Substitutions in a minibinder against a Microbacterium TetR-type protein

The target, an HTH tetR-type domain-containing protein from Microbacterium: MTETPGHRIRDQRLDTLVRATVDEISRVGIEGASLNRIIGAAGMSKSSFYHFVDSKAALIDLVTQSLLDDVARRWTAPAAESFAGDDFWERVDVVLAELAEVSVADAALQRLGDLFAAQPDGAVGVQQQFLASVGRWVHDVLGAGRRAGQVRDDLPLDLQAQIVFAVLRTVDQWVLAHGGHRGADVGIDETEPARLLRRLLRREDRSAV

The starting 71-residue minibinder: MKMSFFQYLATFFKMIRDIDDDEDFEELREFLEETYRESPIIFWAMILLGLLLFGDDDDIRDFLEDMARRH

The two are predicted to dock like this:
Amino acid sequence: MTETPGHRIRDQRLDTLVRATVDEISRVGIEGASLNRIIGAAGMSKSSFYHFVDSKAALIDLVTQSLLDDVARRWTAPAAESFAGDDFWERVDVVLAELAEVSVADAALQRLGDLFAAQPDGAVGVQQQFLASVGRWVHDVLGAGRRAGQVRDDLPLDLQAQIVFAVLRTVDQWVLAHGGHRGADVGIDETEPARLLRRLLRREDRSAV
Amino acid sequence: MKMSFFQYLATFFKMIRDIDDDEDFEELREFLEETYRESPIIFWAMILLGLLLFGDDDDIRDFLEDMARRH
Repeated sequence: MTETPGHRIRDQRLDTLVRATVDEISRVGIEGASLNRIIGAAGMSKSSFYHFVDSKAALIDLVTQSLLDDVARRWTAPAAESFAGDDFWERVDVVLAELAEVSVADAALQRLGDLFAAQPDGAVGVQQQFLASVGRWVHDVLGAGRRAGQVRDDLPLDLQAQIVFAVLRTVDQWVLAHGGHRGADVGIDETEPARLLRRLLRREDRSAV
Repeated sequence: MKMSFFQYLATFFKMIRDIDDDEDFEELREFLEETYRESPIIFWAMILLGLLLFGDDDDIRDFLEDMARRH
């Protein structure tokens, strides 16, 4: 297997289209994004573009899937069943270390973060399917940890897992969008989300009758 | 921010599960105080996650609630 010229050309055009799409959506949001600007930035004709992708929604699905495939070549989540032992937290340590390494080195993960951040309400299509699969994985990992005695089990599992996933997703998206130490440079108010989380966690006095 | 969110989580979970005495709680306090100075969002996320995952341990729960009250 010495060469695949069509694959190389298609890969280059797909990568250009992915970058053009994420750049446009990051700049003006999904509703403001212009297919004409994206097509032009990708160097495609309109007829060529619409032969493969027939809508903005289909473009977002194609781009999302391409980025997910890129990340999957670098890292895949272990099966949730592998967390069901006394080494639960050691396995969590490995996943967190691997994700930390990927999040620093992988432009596809950064572009995914930008794309997910641009959808203010209810992800749809490939994005929704991916988020649902991550949520199921978190749920199953926590279930395994509870059965192994490594995670508290006095809460309803579905509720515990949904809140854990929501916290992880929200903070990860915020950190990806703000690039670590760039908050002060862009004038972002970091206190508002922290204030909301603090109110959720404050212990109320037991003065009720 | 000097560490990624995942590095904060890994350190936090390791410190919590290795807690044995008052010195360990003091080290965790110092880590959480530094985290708050770097990113209040990550601090509050760690408090909430700690309670959701370990809050059936009275000492851990009381410690995390005390940290929350102080901020």

The site was mostly helical and hydrophobic. Binder helix 1 lay against target W89, L96, A100 and L168, while binder helix 3 ran across target V164, V167, V171, L197 and L201 toward a loop carrying R152, D153 and D154. Every structure and binding outcome here came from computation, with no experimental measurement behind it. Each round was built on and compared with the incumbent, the best design up to that point.

1. F13W enlarged a phenylalanine in binder helix 1 that packed against target W89 and L96. The takeaway was that predicted binding deteriorated sharply, and the starting design stayed. The variant could not be placed reliably on the target. The indole may have been too bulky for a space that accommodated a phenyl ring.

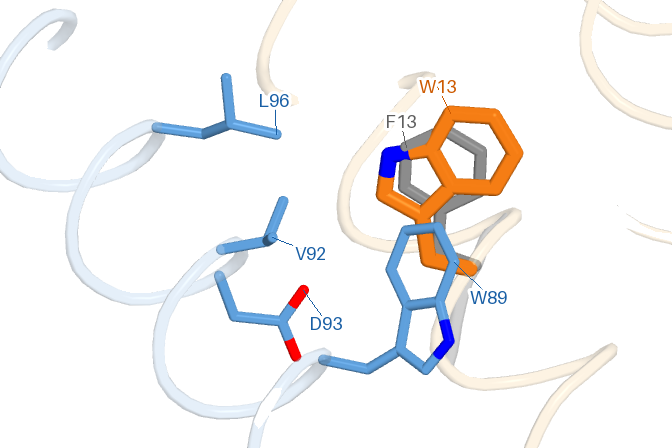
F13W beside target W89, V92, D93 and L96, with the old side chain gray, the new one orange and target residues blue. In every panel, a dashed line is a polar contact in that particular model; the text goes by what most predictions agree on, which may be fewer bonds.

2. W44L replaced a tryptophan in binder helix 3 that lay across target A194, L197, R198 and L201. The variant was predicted to bind far worse and was dropped. No dependable binding mode emerged. Leucine is hydrophobic too, but presumably could not cover the surface that a broad, flat ring had.

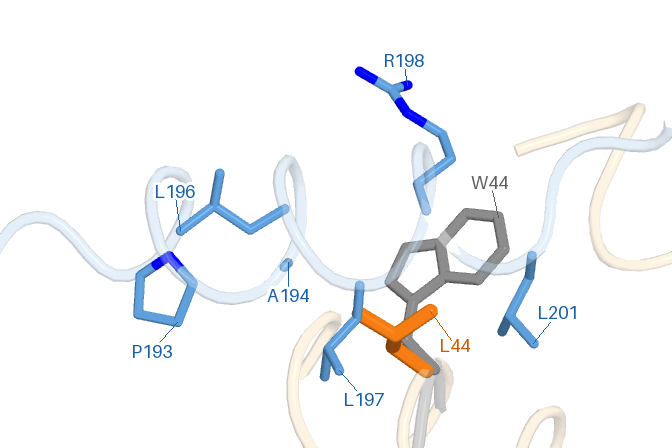
W44L overlaid on the earlier pose, near target A194, L197, R198 and L201.

3. F13Y added a hydroxyl to the binder ring that met target W89 and L96. For this substitution, modelled binding was much lower, so F13 stayed. The complex was too uncertain to read contacts from. Together with round 1, this suggested little room at position 13 for extra bulk or a polar group.

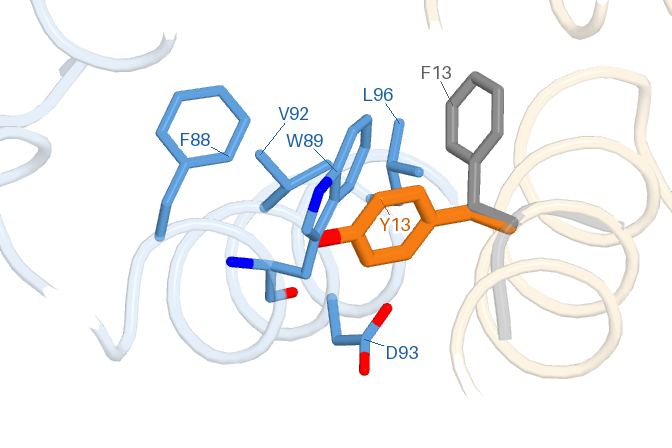
F13Y overlaid on the earlier pose, near target F88, W89 and L96.

4. L51W/D56N changed two binder residues by the target loop. L51 made a backbone hydrogen bond to R152, and D56 packed on R152 close to the acidic D153 and D154. The change seemed to help predicted binding, and the pair was carried forward. W51 kept the hydrogen bond, and N56 still packed on R152 without bringing a negative charge. Relief of repulsion was a plausible reason, though the round did not separate the two substitutions.

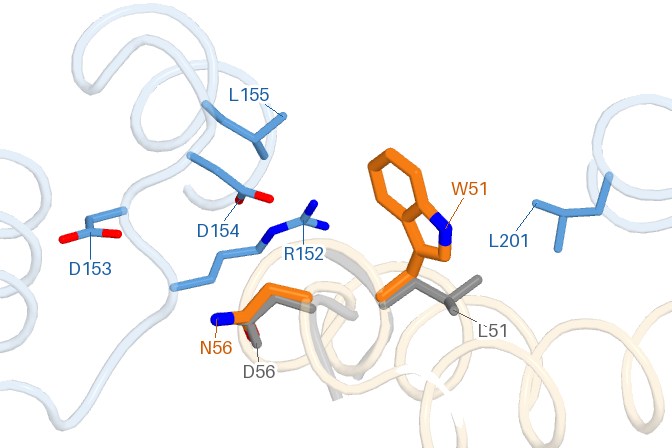
L51W/D56N with target R152, D153, D154, L155 and L201.

5. I41D/N56D put an acid in place of binder I41, which packed on target V171, W174 and A194, and restored the acid beside target R152. Predicted binding fell steeply, and the incumbent stood. The model gave no trustworthy placement. A carboxylate in a hydrophobic patch is costly to desolvate, and the loop repulsion had probably returned, so either substitution could have contributed.

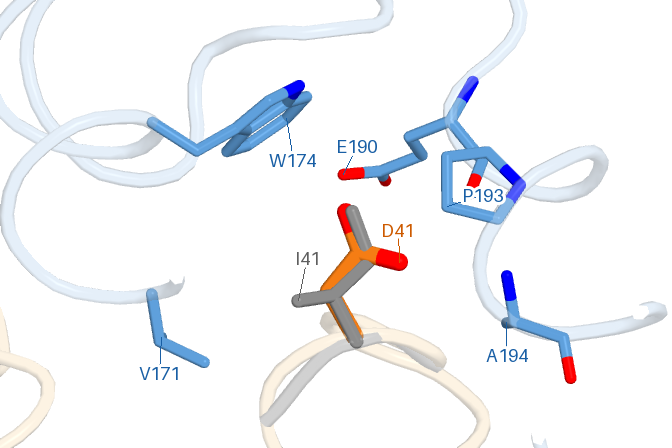
I41D overlaid on the earlier pose, near target V171, W174, E190 and A194.

6. F5I/N56E removed the binder ring lying on target L168, V171 and D172 and replaced the amide packed on target R152. This variant was expected to bind far worse and was set aside. Its position on the target was unresolved. Lost aromatic surface and a new charge near the acidic loop were both reasonable suspects.

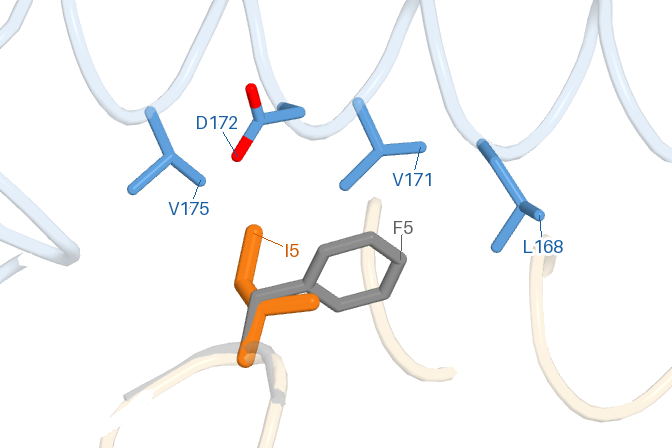
F5I overlaid on the earlier pose, near target L168, V171, D172 and V175.

7. L9Q made a polar residue of the binder leucine that touched target L96. Computed binding was much lower, and L9 was retained. Q9 still reached L96, and binder L48 and W51 even gained contacts with target L197 and L201, respectively. The contacts alone did not explain the loss, but burying an amide against a leucine probably cost more than it returned.

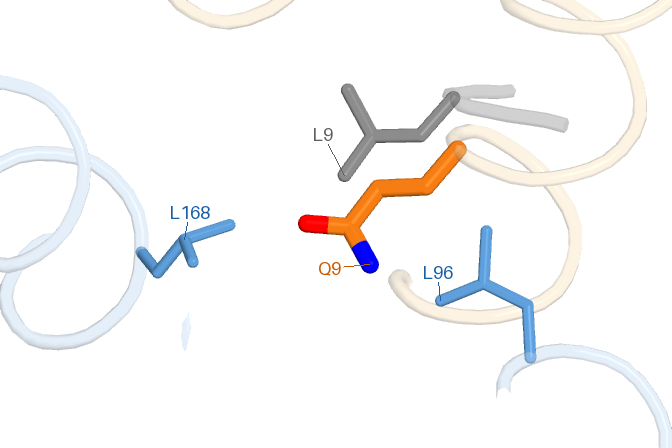
L9Q with target L96 and L168.

8. A45W put a large ring in binder helix 3, where alanine had only grazed target V167 and V171. The change hurt badly in the prediction and was not kept. W45 packed on target V167, T170, V171, P193 and L196, and binder K14 reached target D93, but the binder shifted and its W44 lost target R198 and L201. The ring apparently acted as a wedge, making its own contacts at its neighbor's expense.

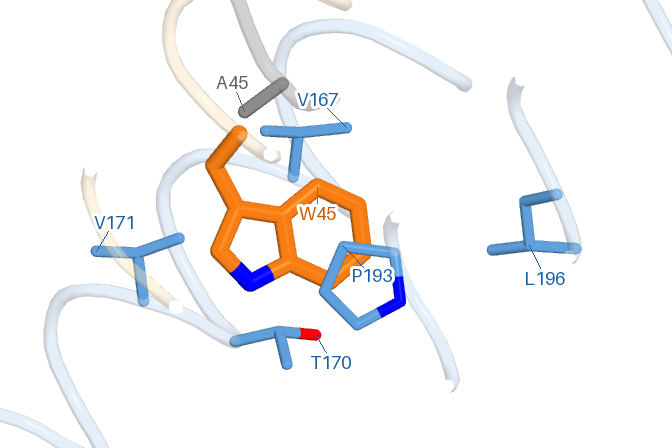
A45W with target V167, T170, V171, P193 and L196.

9. S39N/W44Y changed a binder loop serine with no consistent target contact and the tryptophan then resting on target L197, R198 and L201. Predicted binding improved, and this became the incumbent. N39 brushed target V175 and G180, Y44 packed on R198, and binder K14 met target D93. Tyrosine preserved the aromatic face that leucine had lacked, but these contacts did not clearly account for the gain, and neither substitution could be credited alone.

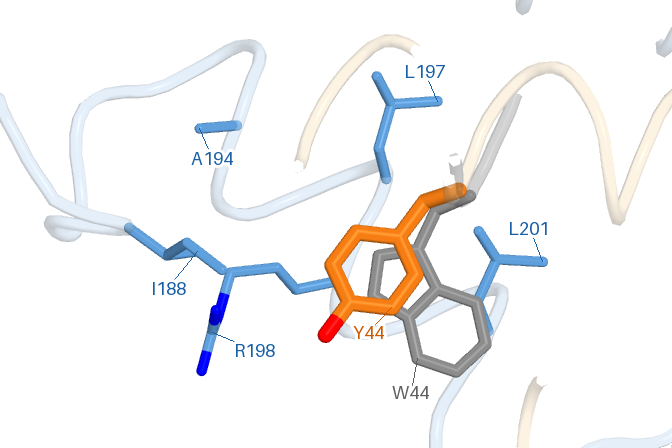
W44Y with target I188, A194, L197, R198 and L201.

10. F6H/L53N altered binder F6, which packed on target L96, L99, A100 and S103, and binder L53, whose backbone hydrogen-bonded to that of target R152. The variant was modelled as binding far worse and was discarded. No credible complex was obtained. Histidine probably suited the largely nonpolar patch poorly, while asparagine, a weak helix former, might have disturbed the backbone at 53.

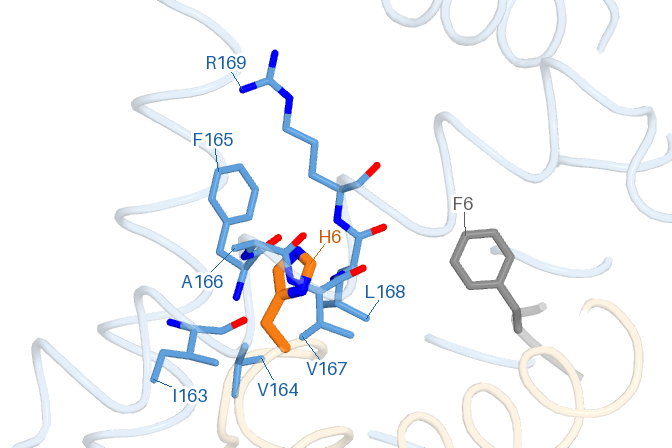
F6H overlaid on the earlier pose, with target residues I163 through R169.

11. A45G removed the binder methyl group that lightly touched target V167 and V171. For this substitution, predicted binding was higher, and G45 joined the incumbent. Glycine skimmed both valines and target L197. Binder F5 gained target D172 and binder L49 gained target L168, although binder F6 lost target L96. Glycine usually destabilizes a helix, but here it may have let the helices settle closer together, consistent with the poor showing of tryptophan.

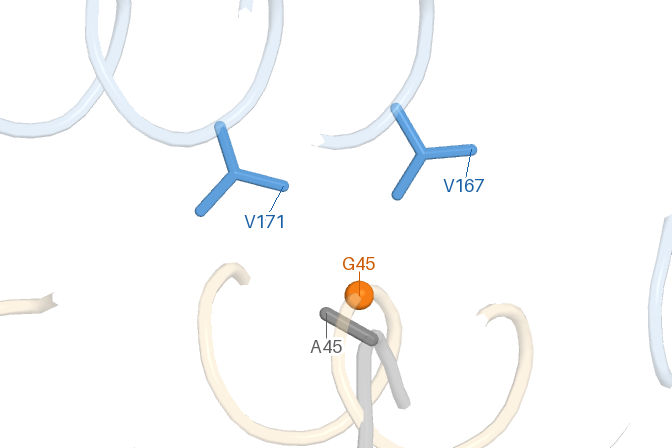
A45G with target V167 and V171.

12. Y44S/W51D removed two binder aromatics. In the current model Y44 covered target A194, L197, R198 and L201, and W51 made the backbone hydrogen bond to target R152. The change appeared to do severe harm to computed binding, and the incumbent remained. The binder found no convincing position. Serine probably left the patch uncovered, and aspartate added charge near an acidic loop, but their shares were unknown.

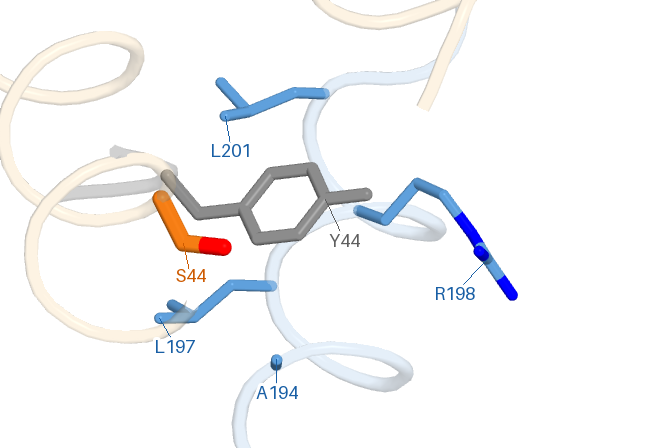
Y44S overlaid on the earlier pose, near target A194, L197, R198 and L201.

13. F13L/G45S shrank the binder residue on target W89 and L96 and added a side chain facing target V167, V171 and L197. Predicted binding deteriorated, so neither was kept. L13 held W89 but lost L96, and S45 no longer grazed L197. The F5 and L49 contacts gained in round 11 disappeared, though binder W51 picked up target L201. Underfilling at 13 and crowding at 45 were both plausible.

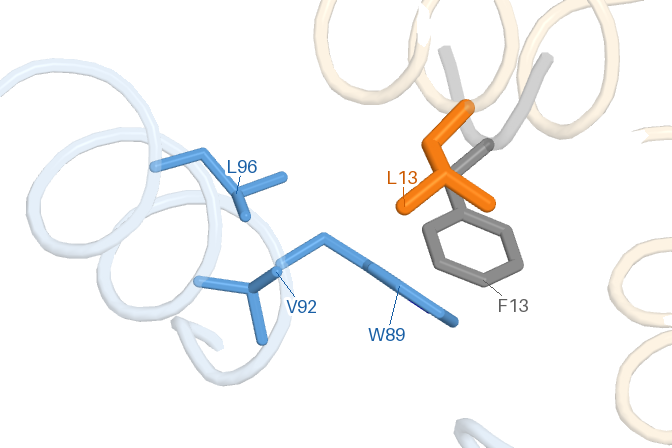
F13L with target W89, V92 and L96.

14. R17F/W51Y replaced binder R17, which packed on target W89 and formed a salt bridge with D93, and binder W51, backbone-bonded to target R152. The variant was predicted to bind much more weakly and went no further. Its placement was unreliable. Phenylalanine cannot form a salt bridge, which made that loss a likely cause, though the tyrosine was not tested separately.

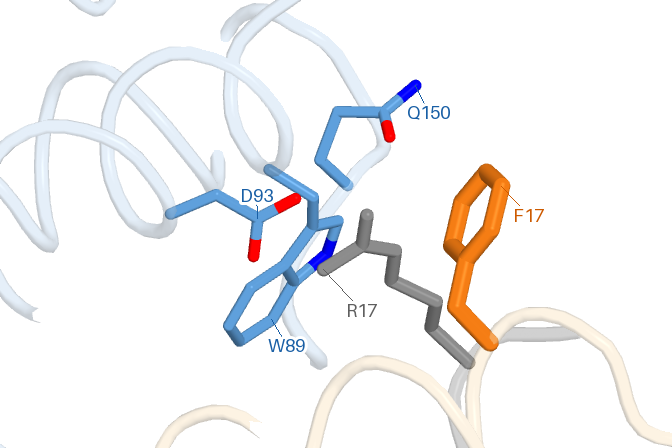
R17F overlaid on the earlier pose, near target W89, D93 and Q150.

15. N56E, this time alone, replaced the binder amide packed on target R152. Modelled binding was lower, and N56 stayed. E56 lost that packing and sat near target D153 and D154. Elsewhere, binder K14 lost target D93 while binder L48 gained target L197. This supported the inference that the loop disfavored an acid at 56, despite its arginine.

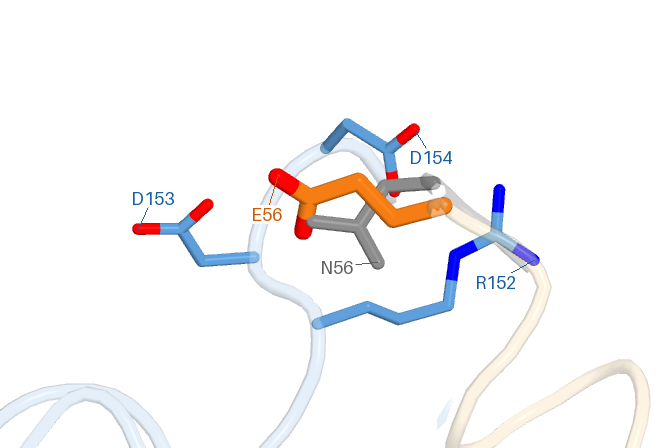
N56E with target R152, D153 and D154.

16. Y44W/W51L restored two starting residues, replacing the binder tyrosine on target A194, L197, R198 and L201 and the tryptophan backbone-bonded to target R152. The change seemed to hurt predicted binding and was not adopted. L51 kept the hydrogen bond, but W44 packed only on A194, and binder L48 traded target L201 for L197. Tyrosine may have fitted this background better, although the paired reversion left that open.

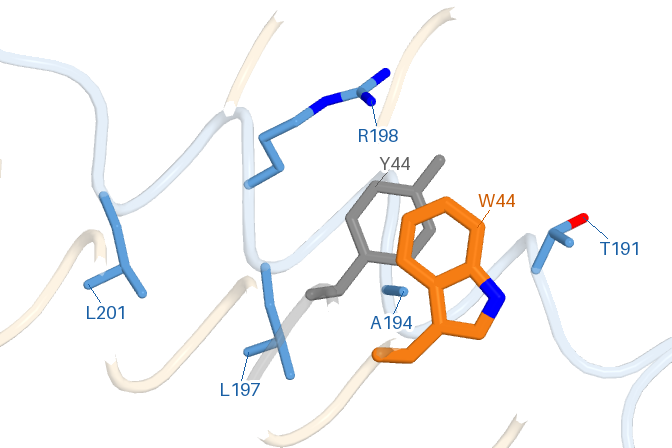
Y44W with target T191, A194, L197, R198 and L201.

The best design was the incumbent from round 11, carrying S39N/W44Y/A45G/L51W/D56N. It was predicted to bind far better than the start, with a confidently modelled interface.

Its sequence: MKMSFFQYLATFFKMIRDIDDDEDFEELREFLEETYRENPIIFYGMILLGWLLFGNDDDIRDFLEDMARRH

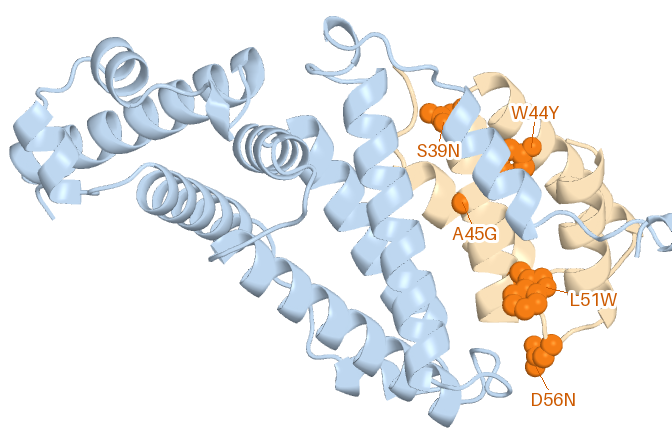
The final complex, with the target pale blue, the binder pale orange and side chains that differ from the start as orange spheres.

On binder helix 1, the predictions favored phenylalanine at 13 against target W89 and L96, with neither tryptophan nor tyrosine tolerated, and leucine over glutamine at 9. They also supported keeping F5, F6 and the R17 salt bridge to target D93, although those positions were changed only in pairs.

On binder helix 3, they favored an aromatic at 44 over target A194, L197, R198 and L201, with tyrosine in the best design, and glycine at 45 facing target V167 and V171. Hydrophobic I41 and the untested L48, L49 and L52 supplied further packing. By the target loop, the best model kept backbone hydrogen bonds from binder 51 and 53 to R152 and a neutral amide at 56. The separate contributions of N39 and W51 remained unresolved. The predictions argued against polar groups in the hydrophobic patches, bulk at 45, and acids near target D153 and D154.